The target is a WXG100 family type VII secretion target from Amycolatopsis.

Target sequence: MDVSPNGGAEATAATTFAARAQEATRHLYRQTSGLDGQGGIGSTAEVSEVLASLRLLAENVGRSLPELGAWLEQRMCSGDLPPRGFDAITRSVFDAASALARAQNLIMQLGQELGAAEVASRELLA

Starting nanobody, numbered sequentially along the chain: QVQLQESGGGLVQAGGSLRLSCAASGNTSSLNLMGWYRQAPGKEREFVAAITKGGQAAYADSVKGRFTISRDNAKNTVYLQMNSLKPEDTAVYYCASGSGPYWGQGTQVTVSS

Here is the predicted structure of the unmutated complex.
């Protein structure tokens, strides 16, 4: 599906999807906490399903992070970034891309631990 | 899967020179922006220099005119030529890639007065 089928009103599709992911994870916290007396986890199978979904979320975020860094590097090389001096732009791009690369490593590790938790939780279903 | 290995550090007198190397190995086809950070004891890691695949270089103000970054794309190696070294250049120097989670282990540079 195209990222901008309606075109004019959205700033980017990427920002919209990132905001939706943030909102969805906020709702997940409220659901799992049971703080308002509604919701909460209803079964061991539900725990396993939530963990599986969070593992996939981590993998998907991990795939996007280096693309953001690569985009910045491409724009720097084409000269399309703001009119600061070349040294300042390059430092900022290098810092951002390096941080995104470290974040990718951490979130892939997070995904691995969520997978281990999922596998262990499924042993409780038998 | 990229490994970065720094070399060339050591002890040098003020006013002297060192040349650091950073060899990249593994799946290096995606490497574009590469560069150096340094960290002195008790201080934050700071940017030193970076270079694009096309050879354009950027420098921190504190090293301009004294340090030169270059690269050999055929060898997947980045170099930092450090001239007119000062005691405040004493630090561990880290090679880094801008497009992956790749840091070297660092190489110590010590400049004595």
């Amino acid at each position: 599906m195209d990222v901008s089928p309606n075109g004019g009103a959205e700033a980017t599709a990427a920002t919209t999807f990132a905001a939706r992911a943030q909102e969805a994870t906020r709702h997940l916290y409220r659901q799992t906490s049971g703080l308002d007396g509604q919701g909460g986890i209803g079964s061991t199978a539900e725990v396993s399903e939530v963990l599986a979904s969070l593992r996939l979320l981590a993998e998907n975020v991990g795939r996007s992070l280096p693309e953001l860094g690569a985009w910045l590097e491409q724009r720097m090389c084409s000269g399309d970034l703001p009119p600061r001096g070349f040294d300042a732009i390059t430092r900022s791009v290098f810092d951002a891309a390096s941080a995104l690369a470290r974040a990718q490593n951490l979130i892939m590790q997070l995904g691995q631990e969520l997978g281990a938790a999922e596998v262990a939780s499924r042993e409780l279903l038998a | 899967q990229v490994q970065l290995q720094e070399s060339g550090g050591g002890l040098v007198q003020a006013g002297g020179s060192l040349r650091l190397s950073c060899a990249a190995s593994g799946n290096t086809s995606s490497l574009n922006l590469m560069g150096w950070y340094r960290q002195a004891p008790g201080k934050e890691r700071e940017f030193v220099a970076a270079i694009t695949k096309g050879g354009q270089a950027a420098y921190a103000d504190s090293v301009k005119g004294r340090f030169t970054i270059s690269r050999d794309n055929a060898k997947n190696t980045v170099y930092l030529q450090m001239n007119s070294l000062k005691p405040e250049d004493t630090a561990v120097y880290y090679c880094a890639s801008g497009s992956g989670p790749y840091w070297g282990q660092g190489t110590q540079v010590t400049v004595s007065s």

All structures and outcomes here are computed predictions of the binding interface, not measurements.

In round 1, what follows from mutating the binder's Asn32 to Leu in CDR1 and Ser99 to Asn in CDR3?

Prediction: Binding is essentially unchanged, so the starting design remains the running best. Asn32 only grazes the target's Glu73 and Cys77, whereas Leu rests against Glu73 and Gln74. Asn99 reaches the target's Ala70 and keeps the backbone hydrogen bond to Glu73. The added contact brings no net benefit.

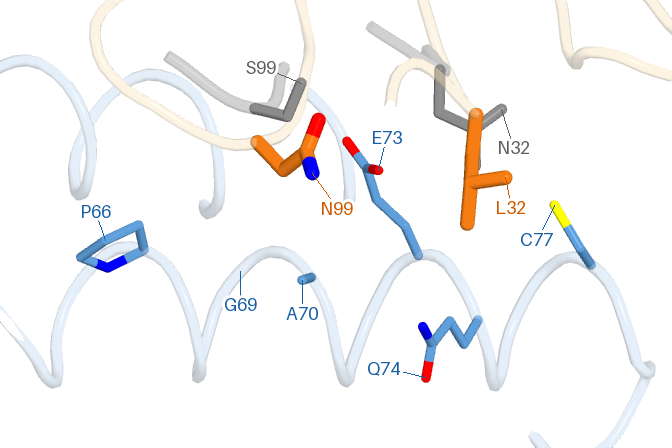
Ser99 to Asn and Asn32 to Leu near target Ala70, Glu73 and Gln74, with old side chains gray, new ones orange and target residues blue. In every panel, a dashed line is a polar contact in that particular model; only those that persist from model to model count as bonds in the text.

In round 2, how does the binder fare with Gly35 to Phe in CDR1 and Gly98 to Glu in CDR3?

Prediction: It comes out behind, with no reliable docking. Both glycines lie close to the target's Phe94, and Gly98 also borders its Glu73. Crowding or charge repulsion could be responsible, but neither mutation is tested separately.

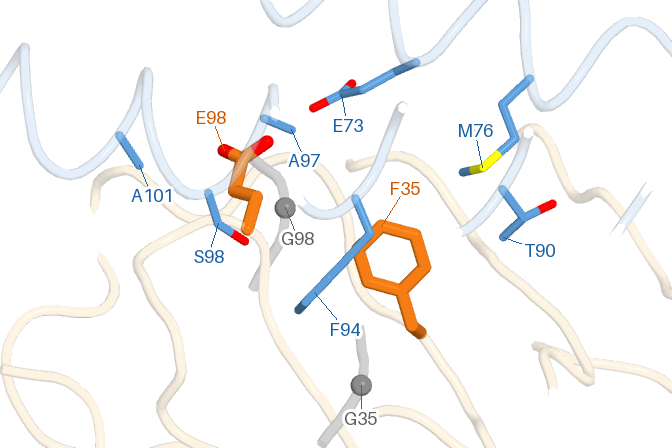
Gly98 to Glu and Gly35 to Phe, with target Glu73 and Phe94.

Round 3 changes the binder's Thr52 to Leu in CDR2 and Pro101 to Arg in CDR3. What happens?

Prediction: Binding is improved, and this becomes the running best. Thr52 hardly reaches the target's Met76 and Phe86, while the longer, nonpolar Leu settles against both. Arg101 trades proline's contact with target Ala101 for a salt bridge to Glu67. Either mutation, or both, could supply the gain.

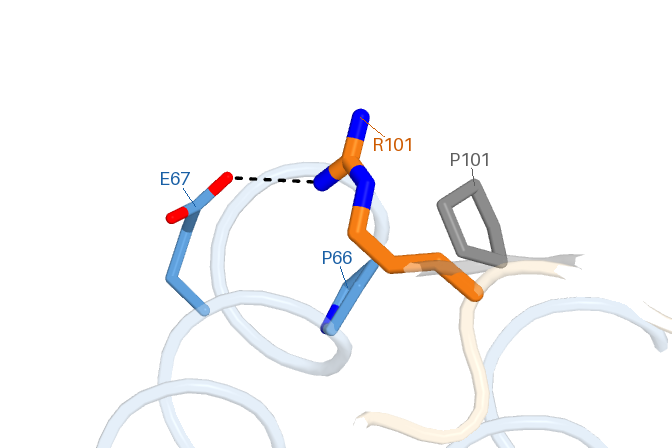
Pro101 to Arg near target Pro66 and Glu67, with the old binder laid onto the new pose.

What does Leu33 to Ile, in the binder's CDR1, do in round 4?

Prediction: The variant falls behind the running best. Ile still meets the target's Glu73, Met76 and Phe94, but loses Thr90 and the backbone hydrogen bond to Glu73. The binder's Arg101 also loses its salt bridge. Branching nearer the backbone seems to fit this pose less well.

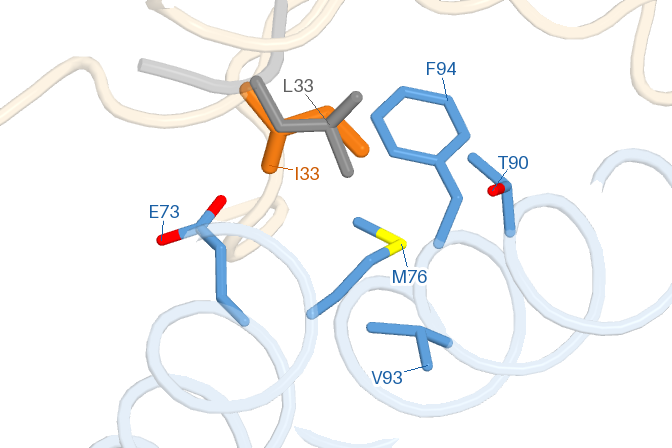
Leu33 to Ile among target Glu73, Met76, Thr90 and Phe94.

Round 5 mutates the binder's Gly98 to Asp in CDR3. What is the effect?

Prediction: Binding is sharply reduced, and the model cannot place the binder with confidence. Gly98 skims the target's Gly69, Glu73, Val93, Phe94 and Ala97. Asp probably crowds this largely nonpolar spot while bringing a negative charge near Glu73.

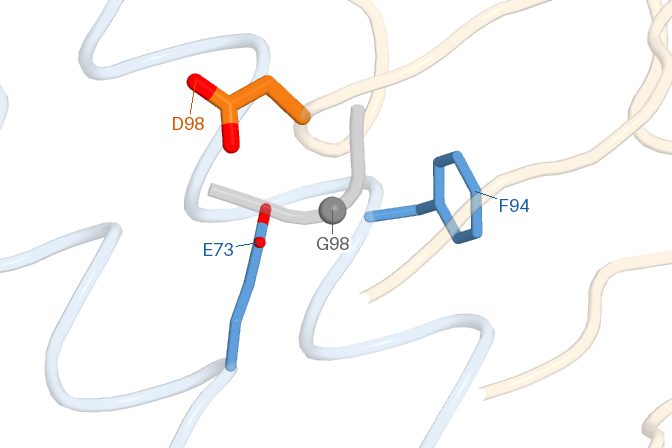
Gly98 to Asp beside target Glu73 and Phe94.

How does Ala58 to Ile, in the binder's CDR2, turn out in round 6?

Prediction: The design is far less likely to bind, and no dependable pose emerges. Ala58 sits against the target's Phe86, Asp87 and Thr90, in a space that may suit a methyl group but little more.

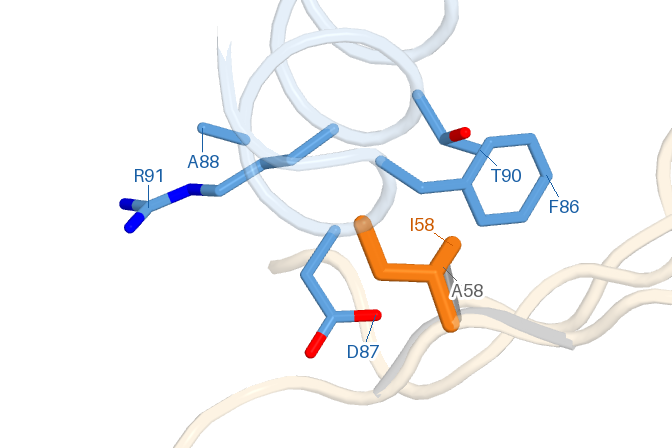
Ala58 to Ile near target Phe86, Asp87 and Thr90, with the variant laid onto the earlier pose.

In round 7, what results from the binder's Ala58 to Thr?

Prediction: Binding is reduced. Thr keeps alanine's contacts and hydrogen-bonds to the target's Asp87, but the salt bridge between Asp87 and the binder's framework Lys64 disappears. The new bond may cost a more valuable one, and the milder loss than with Ile fits a size limit.

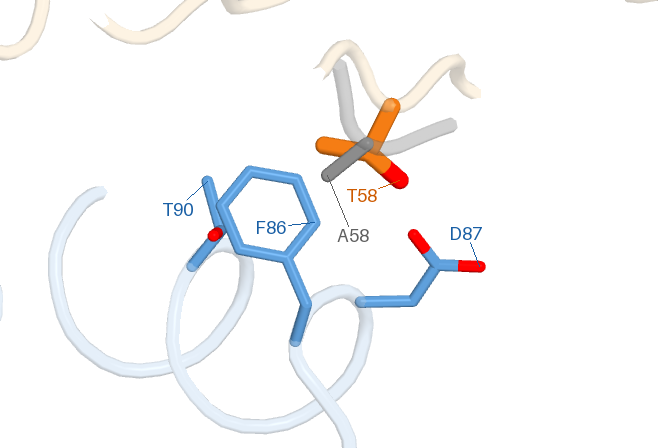
Ala58 to Thr against target Phe86, Asp87 and Thr90.

Round 8 pairs the binder's Leu33 to Ile with Leu52 to Pro in CDR2. Where does that leave it?

Prediction: It trails the running best. Ile33 again loses the target's Thr90 and the hydrogen bond to Glu73, while the compact Pro52 keeps Met76 but misses Phe86. Since Ile33 alone already comes out behind, proline's share is unclear.

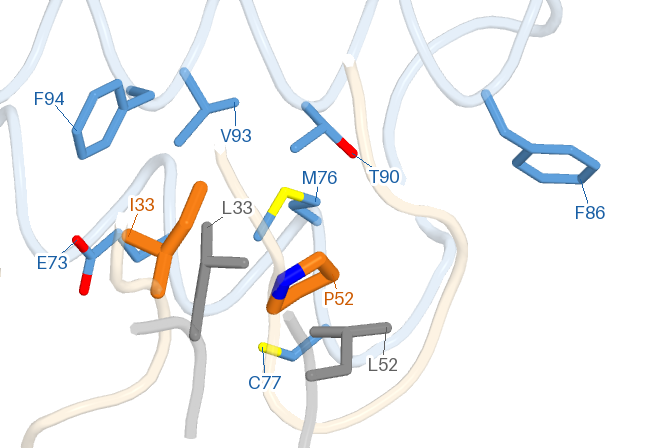
Leu33 to Ile and Leu52 to Pro, with target Glu73, Met76, Phe86 and Phe94.

What comes of Leu52 to Gly and Tyr59 to Asn, both in the binder's CDR2, in round 9?

Prediction: This pair ends up far behind, without a trustworthy pose. Gly removes the side chain that covers the target's Met76 and Phe86, a plausible cause. Tyr59 only brushes target Asp87, but replacing it might unsettle the loop.

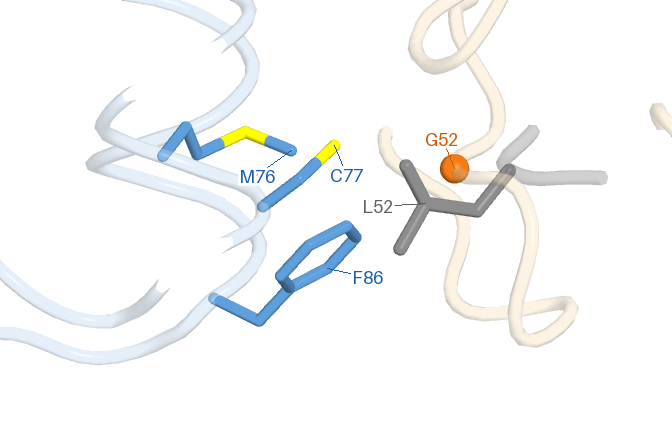
Leu52 to Gly beside target Met76, Cys77 and Phe86.

In round 10, the binder's CDR1 takes Asn32 to Lys and Gly35 to Gln. How does it do?

Prediction: Binding is greatly reduced, and the docking is uncertain. In the running best, Asn32 leans on the target's Cys77 and Gly35 lies just off Phe94. Gln may crowd that aromatic ring, though Lys could also contribute.

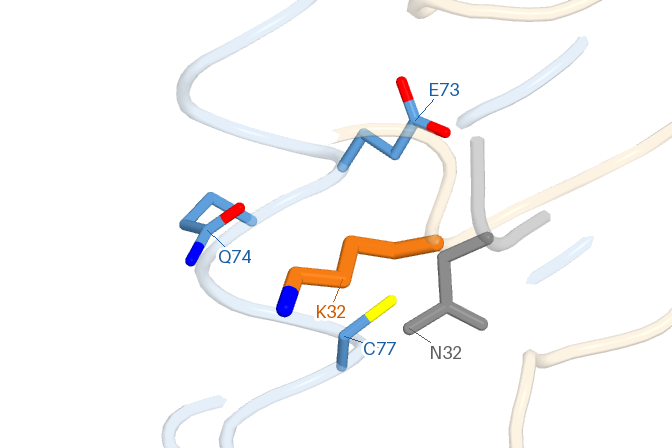
Asn32 to Lys near target Glu73, Gln74 and Cys77.

Round 11 makes Leu52 to Ser and Gln56 to Thr in the binder's CDR2. What follows?

Prediction: The variant is much less likely to bind, with no settled pose. Both original residues touch the target's Phe86, and Leu52 also covers Met76. Shorter, hydroxyl-bearing side chains probably leave this hydrophobic patch poorly covered.

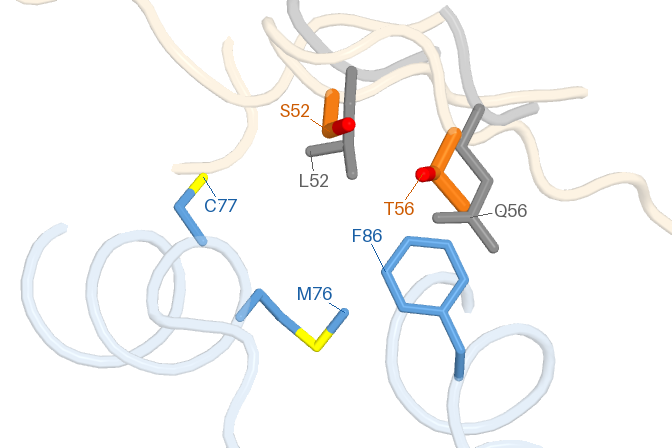
Leu52 to Ser and Gln56 to Thr by target Met76, Cys77 and Phe86.

What is the outcome of the binder's Gly98 to Thr in round 12?

Prediction: It comes out behind. Thr presses against the target's Glu73, where glycine only skims the surface. Even a neutral side chain is unfavorable, suggesting that space or backbone shape matters here, with charge perhaps explaining Asp's larger penalty.

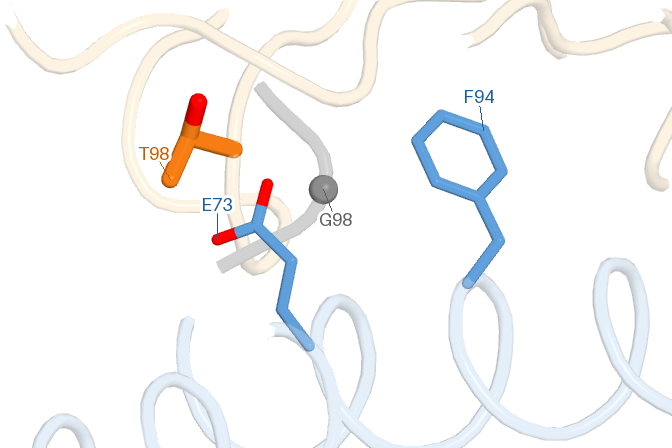
Gly98 to Thr with target Glu73 and Phe94.

In round 13, what does Arg101 to Ile do in the binder's CDR3?

Prediction: Binding is reduced. The salt bridge to the target's Glu67 is gone, and Ile only grazes Pro66. This single mutation favors Arg here, probably for its reach and charge.

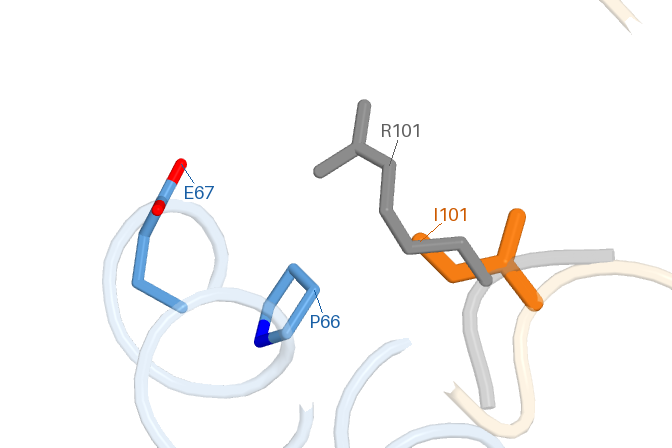
Arg101 to Ile near target Pro66 and Glu67.

Round 14 introduces the binder's Tyr59 to Lys in CDR2 and Gly100 to Lys in CDR3. How does it fare?

Prediction: It falls far behind, and no convincing complex forms. Tyr59 has only slight contact with the target's Asp87, as does Gly100 with Ala97 and Ala101. Such faint contacts do not explain the loss or show which lysine matters.

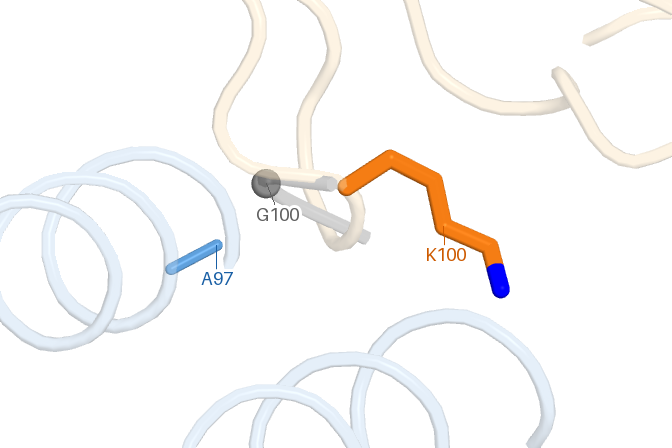
Gly100 to Lys beside target Ala97.

What happens in round 15, with Ala57 to Tyr and Ala58 to Phe in the binder's CDR2?

Prediction: Binding is heavily reduced, leaving no reliable pose. Ala57 lies at the edge of the target's Phe86 and Asp87, and Ala58 sits directly against them. An oversized Phe58 would fit the earlier results at that position, although Tyr57 may contribute.

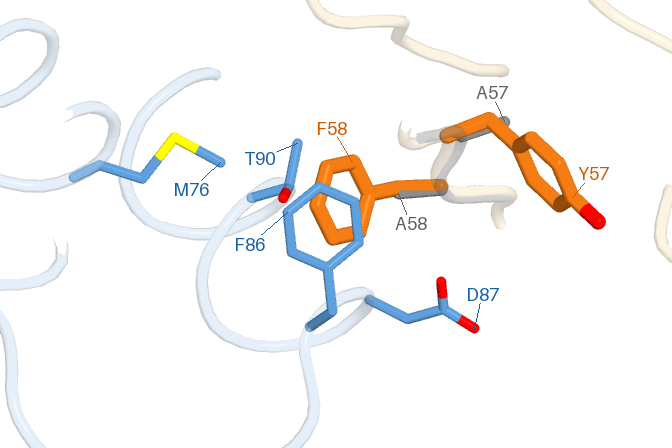
Ala58 to Phe and Ala57 to Tyr near target Phe86, Asp87 and Thr90, with the variant laid onto the earlier pose.

Round 16 combines the binder's Leu33 to Ile with Tyr102 to Arg in CDR3. What is the result?

Prediction: The pair comes out ahead and becomes the running best. Tyr102 has no consistent target contact, while the new Arg lightly touches the target's Arg102 and Asn105. The pose shifts: Ile33 retains target Glu73 and Phe94, and the binder's framework Tyr37 exchanges hydrogen bonds to the target's backbone for one to Ser98. Because Ile33 alone is unfavorable, the gain seems to need the new Arg, by itself or with Ile33, though its slight contacts do not explain why.

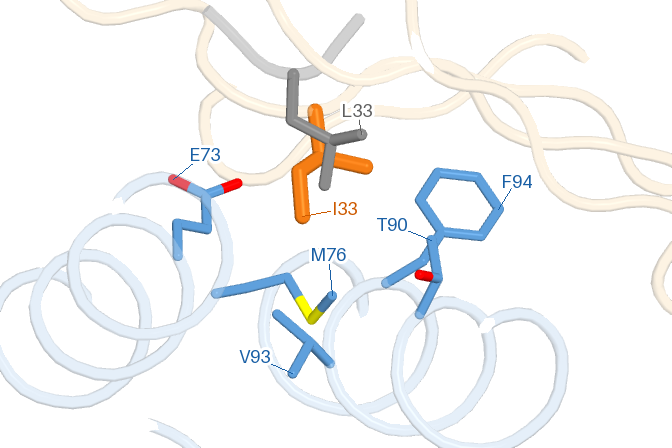
Leu33 to Ile with target Glu73, Met76, Val93 and Phe94.

In round 17, how do the binder's Gly35 to Asp in CDR1 and Tyr59 to His in CDR2 turn out?

Prediction: The design becomes far less likely to bind, and its placement is uncertain. Asp would put a charge where glycine adjoins the target's Phe94, which is probably costly. His replaces a tyrosine that scarcely meets target Asp87, and its role cannot be separated.

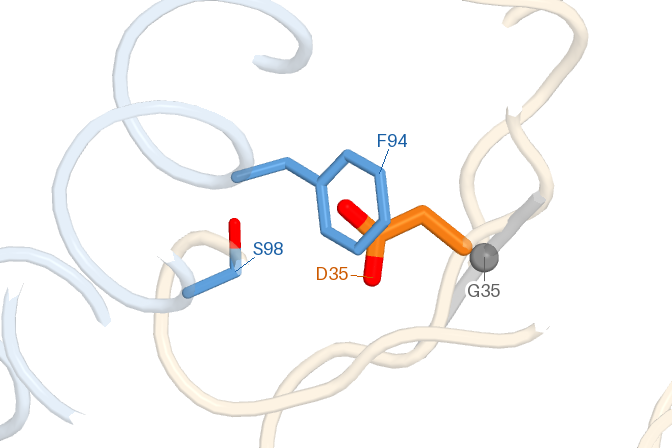
Gly35 to Asp near target Phe94 and Ser98, with the variant laid onto the earlier pose.

What does Gly100 to Ala, in the binder's CDR3, do in round 18?

Prediction: Binding is improved, and the mutation is kept. Ala, like Gly, only brushes the target's Ser98, Ala101 and Arg102, so its contacts do not account for the gain. Its methyl group may steady the loop by restricting the backbone.

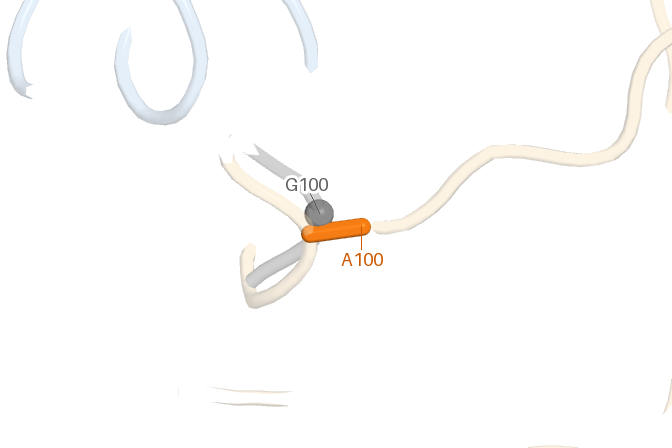
Gly100 to Ala, with no target residue close enough to be drawn.

The round 18 design is the best overall, carrying Leu33 to Ile, Thr52 to Leu, Gly100 to Ala, Pro101 to Arg and Tyr102 to Arg. Its predicted binding is greatly improved over the start, and its interface is modelled with confidence.

Final sequence: QVQLQESGGGLVQAGGSLRLSCAASGNTSSLNIMGWYRQAPGKEREFVAAILKGGQAAYADSVKGRFTISRDNAKNTVYLQMNSLKPEDTAVYYCASGSARRWGQGTQVTVSS

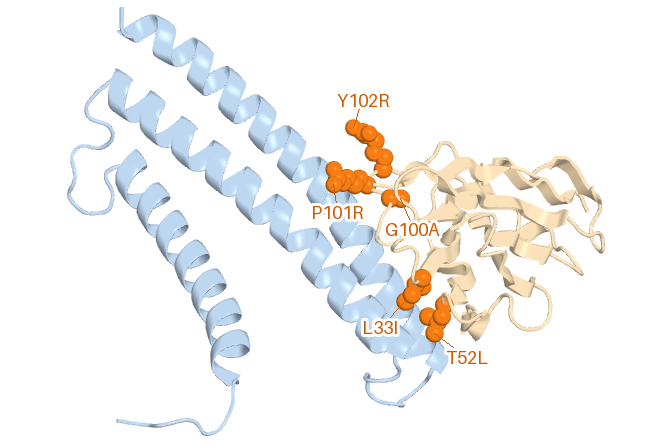
The final complex, with the target pale blue, the binder pale orange and side chains that differ from the start as orange spheres.

The predictions favor a binder that wraps this helical target's exposed hydrophobic residues. The binder's Ile33, Tyr37, Phe47, Ala50 and Ala96 surround target Phe94, with Ile preferred at position 33 only in company with binder Arg102. A nonpolar Leu52 covers target Met76, Cys77 and Phe86, aided at Phe86 by binder Gln56.

Around that core, the model favors polar partners. The binder's Lys64 pairs with target Asp87, and its Tyr37 hydrogen-bonds to Asp95 and Ser98. Binder Arg101 ends up hydrogen-bonded to target Gln104 in place of its earlier salt bridge, and both it and binder Arg102 lie against target Asn105.

Small side chains are favored at binder positions 58 (Ala), 98 (Gly) and 100 (Ala). Avoid enlarging Ala58 or giving Gly98 a side chain, especially an acidic one. Replacing the binder's Gly35 or Tyr59, or shrinking Leu52, also comes out behind in every prediction, although that evidence rests on paired mutations.